The starting design was a minibinder of 86 residues, set against a cyclophilin-like fold protein from Fusobacterium.

Target sequence: MKKFSIYFYTFFIILFFKNYESYSNLNDDNLKKEVIKTINMQIGNKNFTIKLFDNNAAQNLITQLPLTLDMKELNGNEKYSYLPKKLPADSQNISEIKAGDLMLFGSDCLVLFYKNFHTSYSYTKIGYIENIDELTAALGNRNIKVKLNILY

Starting binder: MRRKRTVIITEAFLESLAAQGFDDDRIVHLVRKLAQEAAQGGDRDDDDDDDDRVRVVLIRNDGSVRSADFNPQDDPLQALAELILD

Backbone model:
């Protein structure tokens, strides 16, 4: 009588590019700010450099540092943690994940990937870590605490 | 699309995740990812998704149905947890 069927209506929104003429384009801050292009991730006693993309989400993340995050393991390929404050998201269809990618899911979930794989989910790009072998060893396969900070 | 996107989750599916060792937090996180995928699955011509919620439907083992609209981008995860773990 009853079936074990699951029904999905999955239909797709394609990345919509927005360009804002917002007041944030007033350029009133260019003499006051340093552009921070890297931040640090500490795992235990090891430190990893995150290279940040030049976007609103990554720059907003900097304003929340330092952060200590209890990251949860998922699927053997990612750690995730919900942030205390939302970031301005610009979710895009990524398709291909690379180990070391740091991304935002929704507006409030930071995700660190440590394997290469294909995904159907959308993320906002934040940054990436290049030292993959040491990163993967430091992350392990369980929940882990990481610290995000600025090193001067 | 022209109609609201829906994600249908069964209690049996949730139980299978728990049997694989997923705790409640991960189960809720995965359902949120499914909802986000459903919200993005619309066509590019449809602007209705600006405010859009996905209808998340839970079908329990006894055949009863619970549902709520959920915005996977902005709604707090607790709202989803209450729907699917209650």
């Amino acid at each position: 009588m009853k079936k074990f069927s699951i029904y999905f209506y999955t239909f797709f929104i394609i990345l919509f590019f927005k360009n804002y003429e917002s007041y944030s384009n007033l350029n009133d801050d260019n003499l006051k700010k340093e552009v921070i292009k890297t931040i640090n991730m500490q795992i235990g006693n090891k430190n990893f450099t995150i290279k940040l993309f030049d976007n609103n989400a990554a720059q907003n993340l900097i304003t929340q540092l330092p952060l200590t995050l209890d990251m949860k393991e998922l699927n053997g390929n990612e750690k995730y943690s919900y942030l205390p404050k939302k970031l301005p998201a610009d979710s895009q269809n990524i398709s291909e994940i690379k180990a070391g990618d740091l991304m935002l899911f929704g507006s409030d979930c930071l995700v660190l990937f440590y394997k290469n794989f294909h995904t159907s989910y959308s993320y906002t790009k934040i940054g990436y870590i290049e030292n993959i072998d040491e990163l993967t060893a430091a992350l392990g396969n369980r929940n882990i605490k990481v610290k995000l900070n600025i090193l001067y | 699309m022209r109609r609201k996107r829906t994600v249908i989750i069964t209690e049996a599916f949730l139980e299978s995740l728990a049997a694989q060792g997923f705790d409640d937090d991960r189960i809720v996180h995965l359902v949120r990812k499914l909802a986000q995928e459903a919200a993005q699955g619309g066509d590019r011509d449809d602007d209705d998704d600006d405010d859009d919620r996905v209808r998340v439907v839970l079908i329990r083992n006894d055949g009863s149905v619970r549902s709520a609209d959920f915005n996977p981008q902005d709604d707090p995860l607790q709202a989803l947890a209450e729907l699917i773990l209650d």

The binder laid helix 2 across the target's strands and neighboring loops. At one end of the helix, D25 and R26 met the target stretch from K72 to L74. In the middle, H29, R32 and K33 lay against target aromatics (Y80, Y82, F105 and Y121), and farther along, Q36, E37 and Q40 reached the target's S120–S122 loop. Binder loop residues Q73 and D74, with L77 of helix 3, completed the interface.

Every structure and outcome here is a computed prediction, not a laboratory measurement. Each mutant was compared with the baseline, the best design up to that point.

## Mutant 1: R5→L

R5→L was predicted to make the binder hold the target much more loosely. R5, in a binder loop, had no lasting contact with the target, yet the leucine mutant could not be placed reliably. The contacts did not explain this loss.

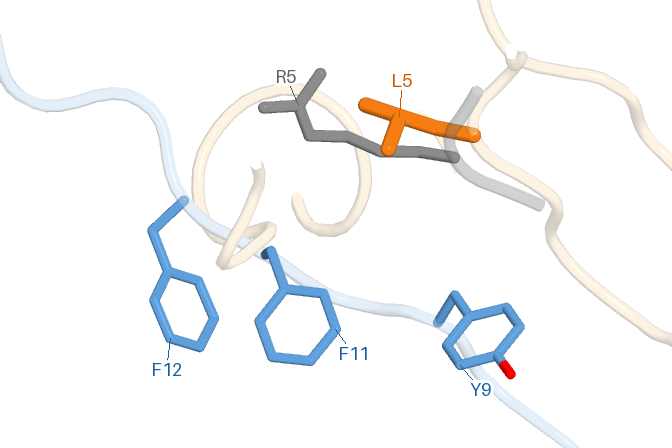
R5→L overlaid on the baseline pose near target Y9, F11 and F12, with the old side chain gray, the new one orange and target residues blue. Throughout, dashed lines are the polar contacts of just the one model drawn; the text follows the consensus of the predictions, so the two can differ.

## Mutant 2: L77→F

L77→F lowered the binder's expected potency. On helix 3, leucine had rested against target Y82, whereas phenylalanine left the binding mode uncertain. A larger, rigid ring may have fitted poorly beside the tyrosine.

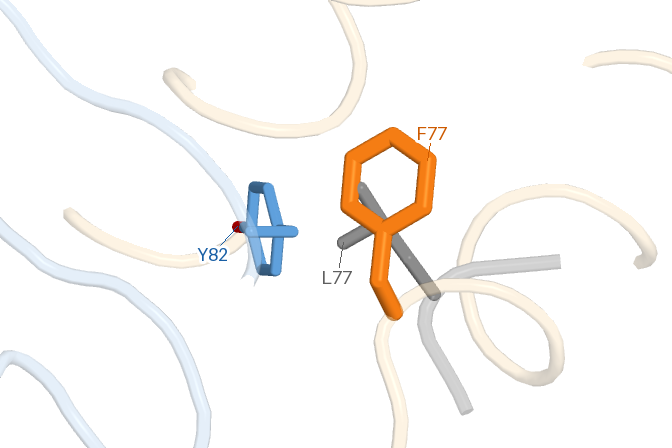
L77→F beside target Y82.

## Mutant 3: K33→P

Following K33→P, predicted binding was sharply reduced. The lysine had paired its charge with target E78 and laid its chain against target F105 and Y121. The mutant had no dependable pose. Proline cannot supply that charge or reach, and it also tends to disrupt helices.

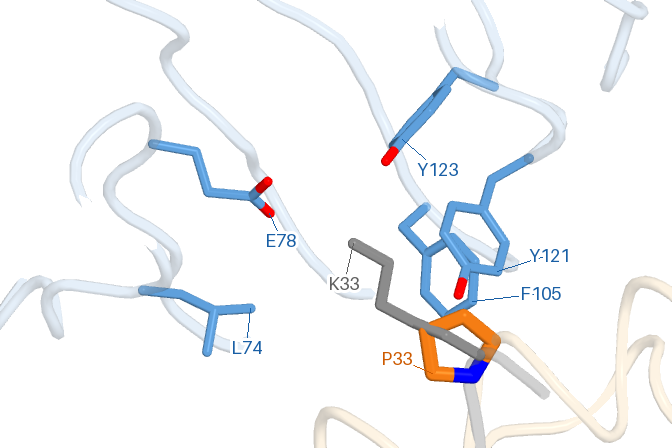
K33→P overlaid on the baseline pose, with target E78, F105 and Y121.

## Mutant 4: K33→F

With K33→F in place, the binder fell far short of the baseline in modeled binding. Again no convincing pose emerged. Phenylalanine suits a helix better than proline and might have complemented the target's aromatics, so the shared loss suggested a need for lysine's flexible chain and its salt bridge to target E78.

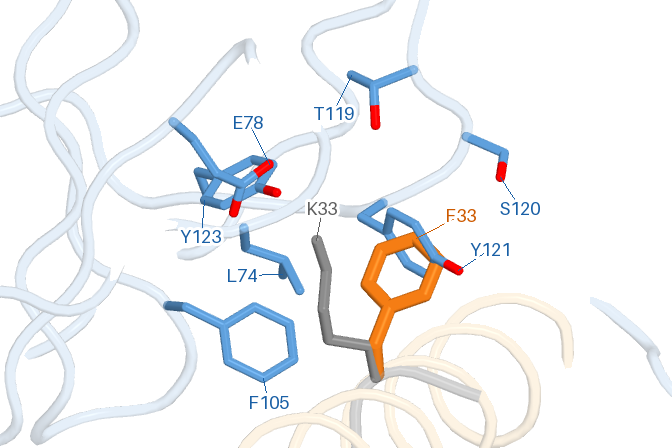
K33→F overlaid on the baseline pose, with target E78, F105 and Y121.

## Mutant 5: R26→Q

The modeled complex suggested that R26→Q tightened binding. Arginine, early in helix 2, had touched target L74 and hydrogen-bonded to target N143 and the E73 backbone. Glutamine kept only the backbone bond. Fewer contacts did not explain the gain, though removing a positive charge near target K72 may have helped. R26→Q entered the baseline.

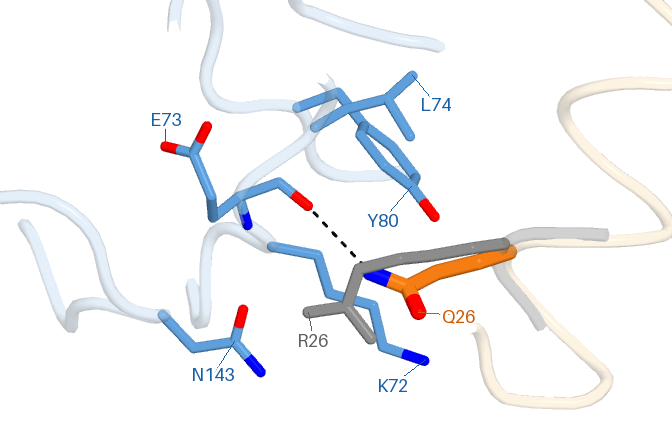
R26→Q among target K72, E73, L74 and N143.

## Mutant 6: L77→I

L77→I also gave a tighter predicted hold on the target. Isoleucine leaned on target Y82 as leucine had, while the binder shifted position. Taken with the phenylalanine result, this suggested a site sensitive to shape and suited to a compact aliphatic group. The baseline now carried R26→Q + L77→I.

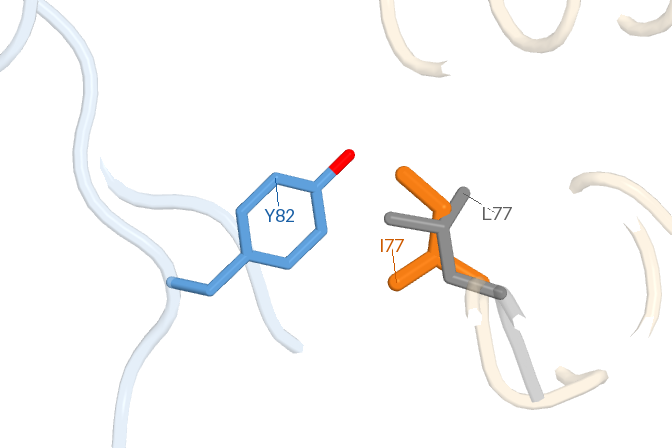
L77→I beside target Y82.

## Mutant 7: D25→E

D25→E left the binder about as potent as the baseline in the prediction. Glutamate preserved the salt bridge from helix 2 to target K72 and added packing against that lysine as the pose adjusted. Either acid appeared to serve, and D25 stayed.

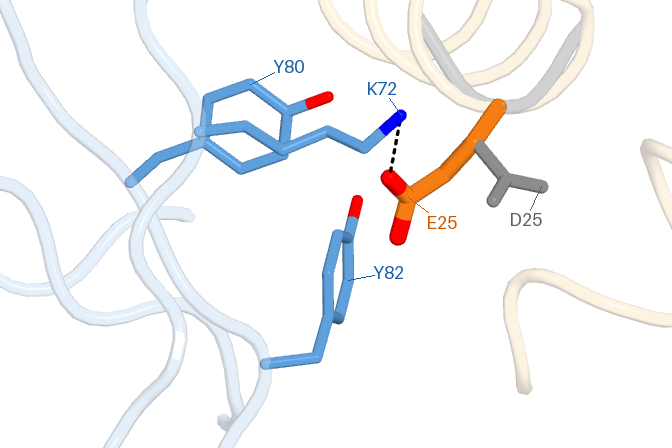
D25→E with target K72, Y80 and Y82, the old binder overlaid on the new pose.

## Mutant 8: R32→E

After R32→E, computed binding dropped steeply. From the middle of helix 2, arginine had hydrogen-bonded to target Y82, lain against F105 and formed a salt bridge with D108. The mutant could not be docked with any certainty, plausibly because an acid now faced that aspartate.

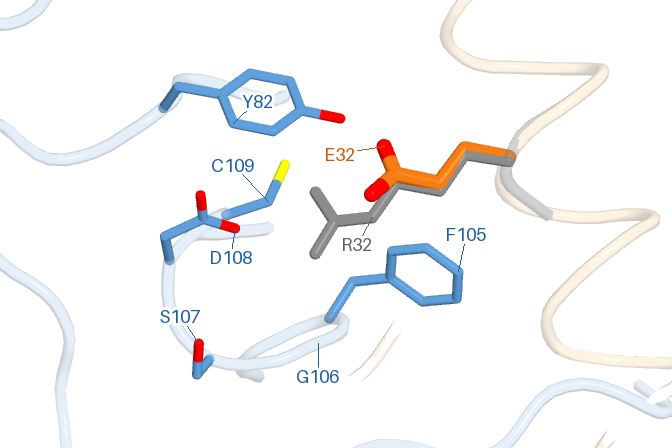
R32→E overlaid on the baseline pose, with target Y82, F105 and D108.

## Mutant 9: P72→A

Carrying P72→A, the binder was predicted to perform far below the baseline. This loop proline had only grazed target G106, and alanine made no persistent contact. The pose moved, and neighboring Q73 lost its backbone-to-backbone hydrogen bond with target S107. Proline's rigidity had probably held the loop in a shape that allowed this bond.

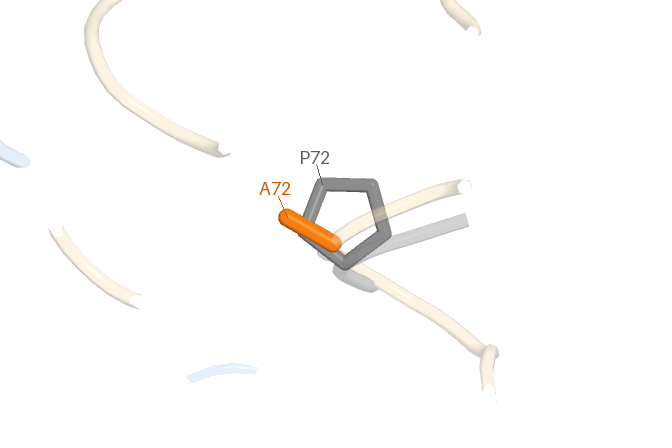
P72→A, with no target residue close enough to be drawn.

## Mutant 10: Q26→M

The model indicated that Q26→M greatly loosened binding. Methionine gave up the hydrogen bond to the target's E73 backbone and merely brushed K72, E73, L74 and Y80. The binder shifted, and its F22 came off target L74. A nonpolar side chain seemed a poor partner for this polar backbone.

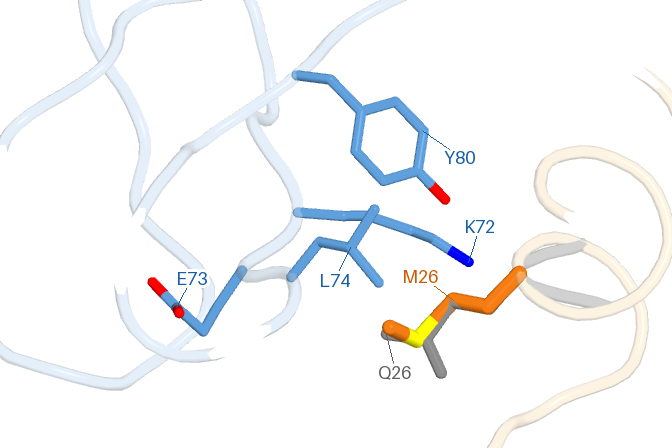
Q26→M with target K72, E73, L74 and Y80, the old binder overlaid on the new pose.

## Mutant 11: Q36→R

Q36→R was expected to give a much looser complex. Glutamine, on helix 2, had nestled against target F105 and S122 and hydrogen-bonded to the S122 backbone. In an altered pose, arginine kept F105 but left S122 and bonded to target S91. The new bond apparently could not replace the old fit.

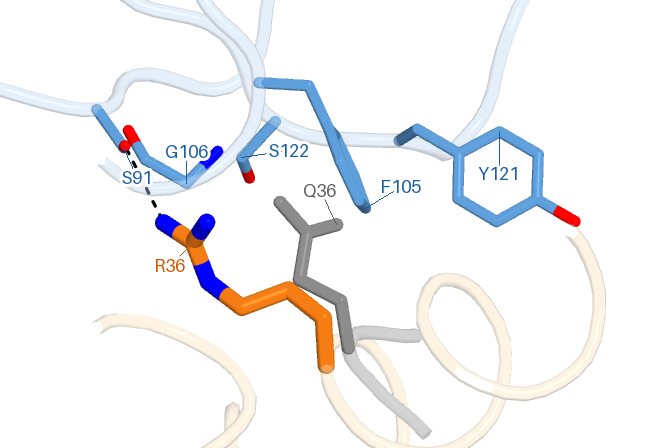
Q36→R among target S91, F105 and S122.

## Mutant 12: F22→L

F22→L made little difference to predicted potency. The binder's loop phenylalanine had rested on target L74, and leucine lost that contact as the pose changed. This patch therefore seemed to contribute little by itself. F22 was retained.

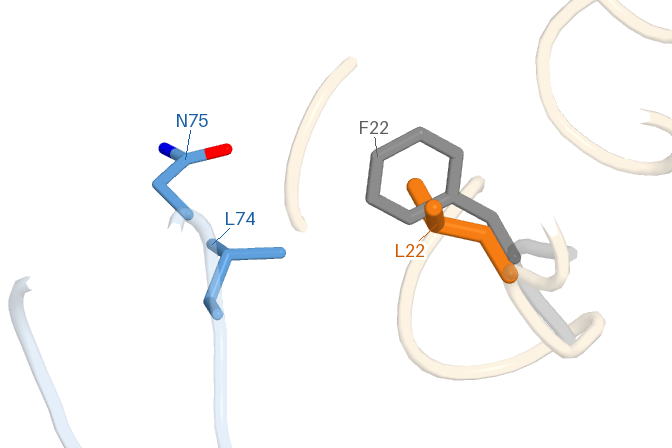
F22→L near target L74 and N75.

## Mutant 13: Q36→E

Following Q36→E, modeled binding was greatly reduced. Glutamate still touched target F105, but the binder moved and the S122 contacts disappeared. Glutamate nearly matches glutamine in shape but lacks its hydrogen-bond-donating amide. Since arginine can donate and also lost S122, the site probably required both the right length and a donor.

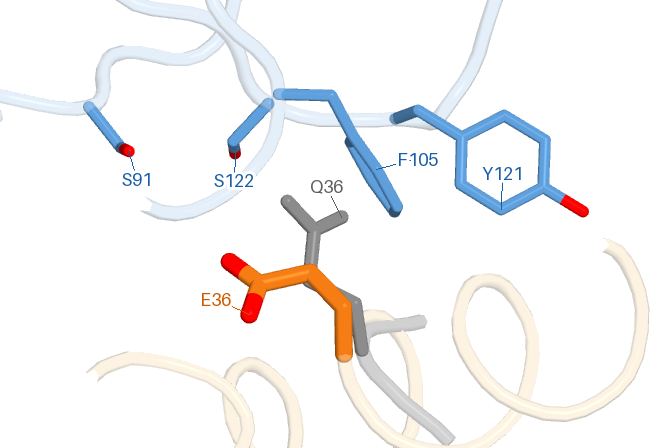
Q36→E among target F105, Y121 and S122.

## Mutant 14: Q26→H

With Q26→H, the binder trailed the baseline badly in computed binding. Histidine kept the bond to the target's E73 backbone and added packing on K72 and Y80, while binder H29 reached target F105 in a shifted pose. These gains did not account for the loss. Perhaps the rigid ring displaced helix 2 where a slim amide had fitted.

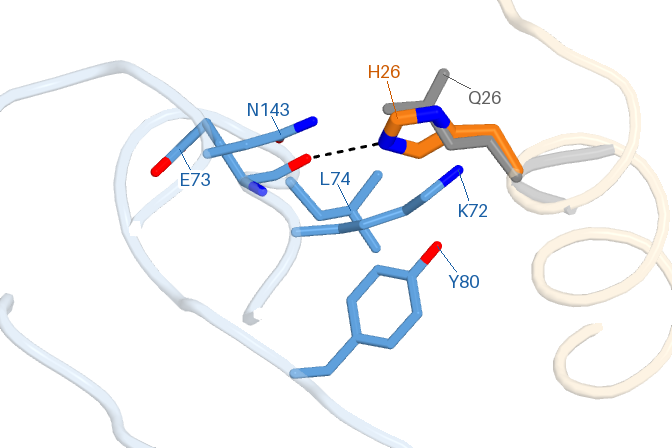
Q26→H with target K72, E73 and Y80, the old binder overlaid on the new pose.

## Mutant 15: R32→T

Modeling suggested that R32→T weakened binding severely. No trustworthy pose remained. Threonine is short and neutral, and presumably could not span target Y82, F105 and D108 as arginine had. Charge repulsion was thus not needed for a large loss here.

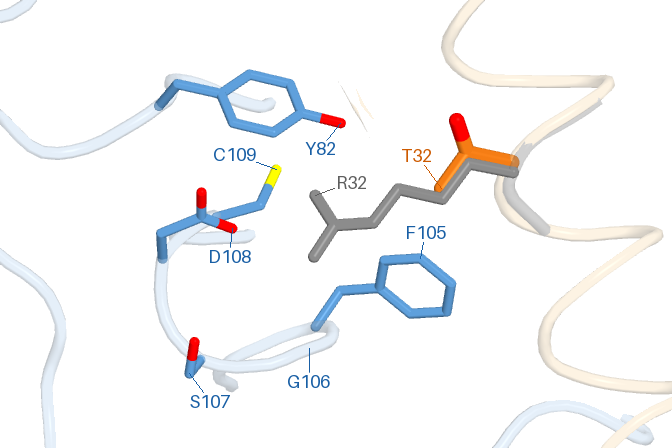
R32→T overlaid on the baseline pose, with target Y82, F105 and D108.

## Mutant 16: D25→H

D25→H was predicted to bind far more loosely. Histidine removed the negative charge that had paired with target K72, and the binder's placement became uncertain. Because glutamate had been tolerated, charge seemed more important here than exact length.

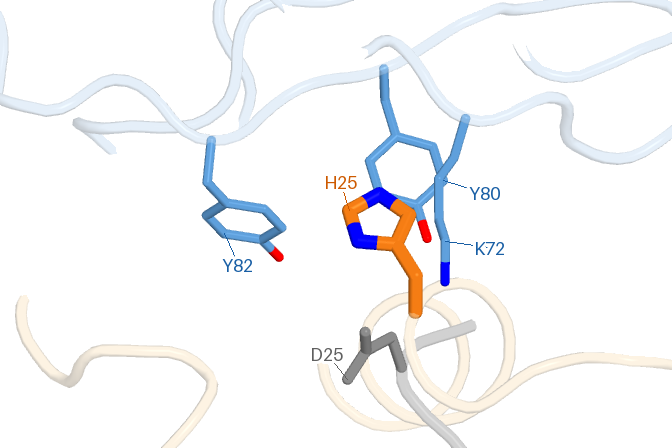
D25→H overlaid on the baseline pose, with target K72, Y80 and Y82.

## Mutant 17: R32→Q

R32→Q cut the binder's expected potency sharply. Glutamine retained the contacts with target Y82 and F105 but not the salt bridge to D108. As the pose changed, binder H29 gained contacts with target E78 and F105, and binder D74 formed a salt bridge with target K86. Meanwhile, binder L30 left target L74, E37 lost its bond to target S120, and Q73 lost its backbone pairing with target S107. All three replacements of R32 lacked positive charge, pointing to the D108 salt bridge as an anchor.

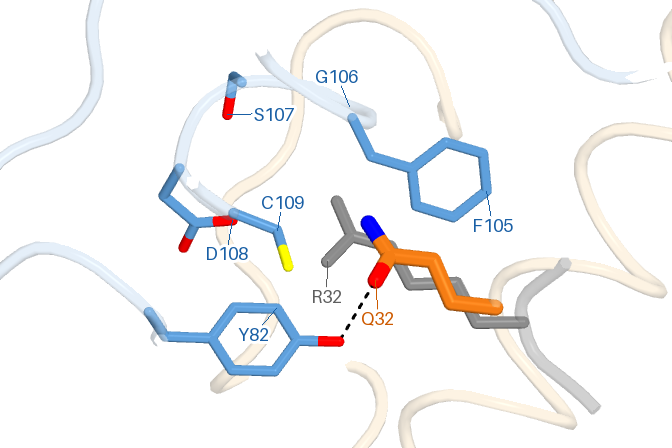
R32→Q among target Y82, F105 and D108.

## Mutant 18: E37→L

Following E37→L, predicted binding was enhanced. Glutamate, on helix 2, had hydrogen-bonded to target S120 and touched Y121, whereas leucine lay against both. Nonpolar cover for the tyrosine was probably worth more than a hydrogen bond made in competition with water. E37→L was kept.

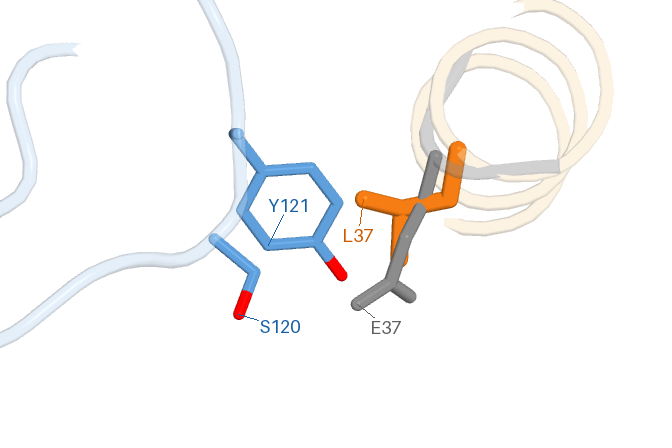
E37→L beside target S120 and Y121.

## What this target wants

The best design carried R26→Q + L77→I + E37→L. It was predicted to bind far better than the start, with a confidently modeled interface.

Final binder: MRRKRTVIITEAFLESLAAQGFDDDQIVHLVRKLAQLAAQGGDRDDDDDDDDRVRVVLIRNDGSVRSADFNPQDDPIQALAELILD

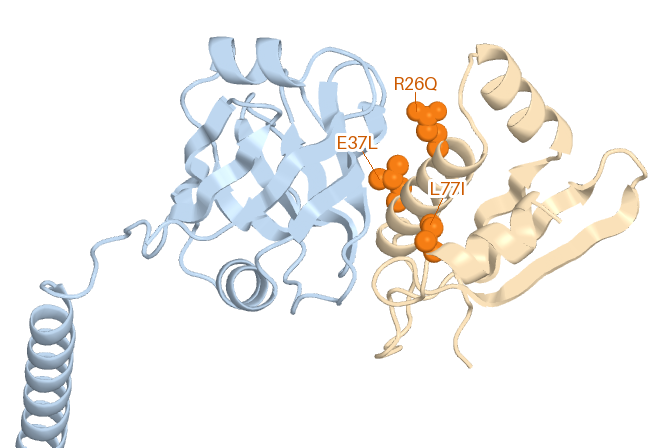
The final complex, with the target pale blue, the binder pale orange and side chains that differ from the start as orange spheres.

The predictions favored a helix whose charges complemented the target's: an acid at binder position 25 for target K72, R32 for target D108, and K33 for target E78. Glutamine was preferred at binder positions 26 and 36, where it bonded to the backbones of target E73 and S122. Medium-sized aliphatic side chains did best beside target tyrosines, with L37 on Y121 and I77 on Y82. Binder H29 also lay on target Y80 and Y82, although it was never mutated.

The predictions also favored keeping binder P72, which likely shaped the loop meeting target S107, and R5, for reasons the contacts did not reveal. They argued against removing the paired charges, replacing either of those glutamines, putting proline in the middle of helix 2, or placing aromatic rings at binder positions 25, 26, 33 and 77. Extra contacts alone were no guide to better predicted binding.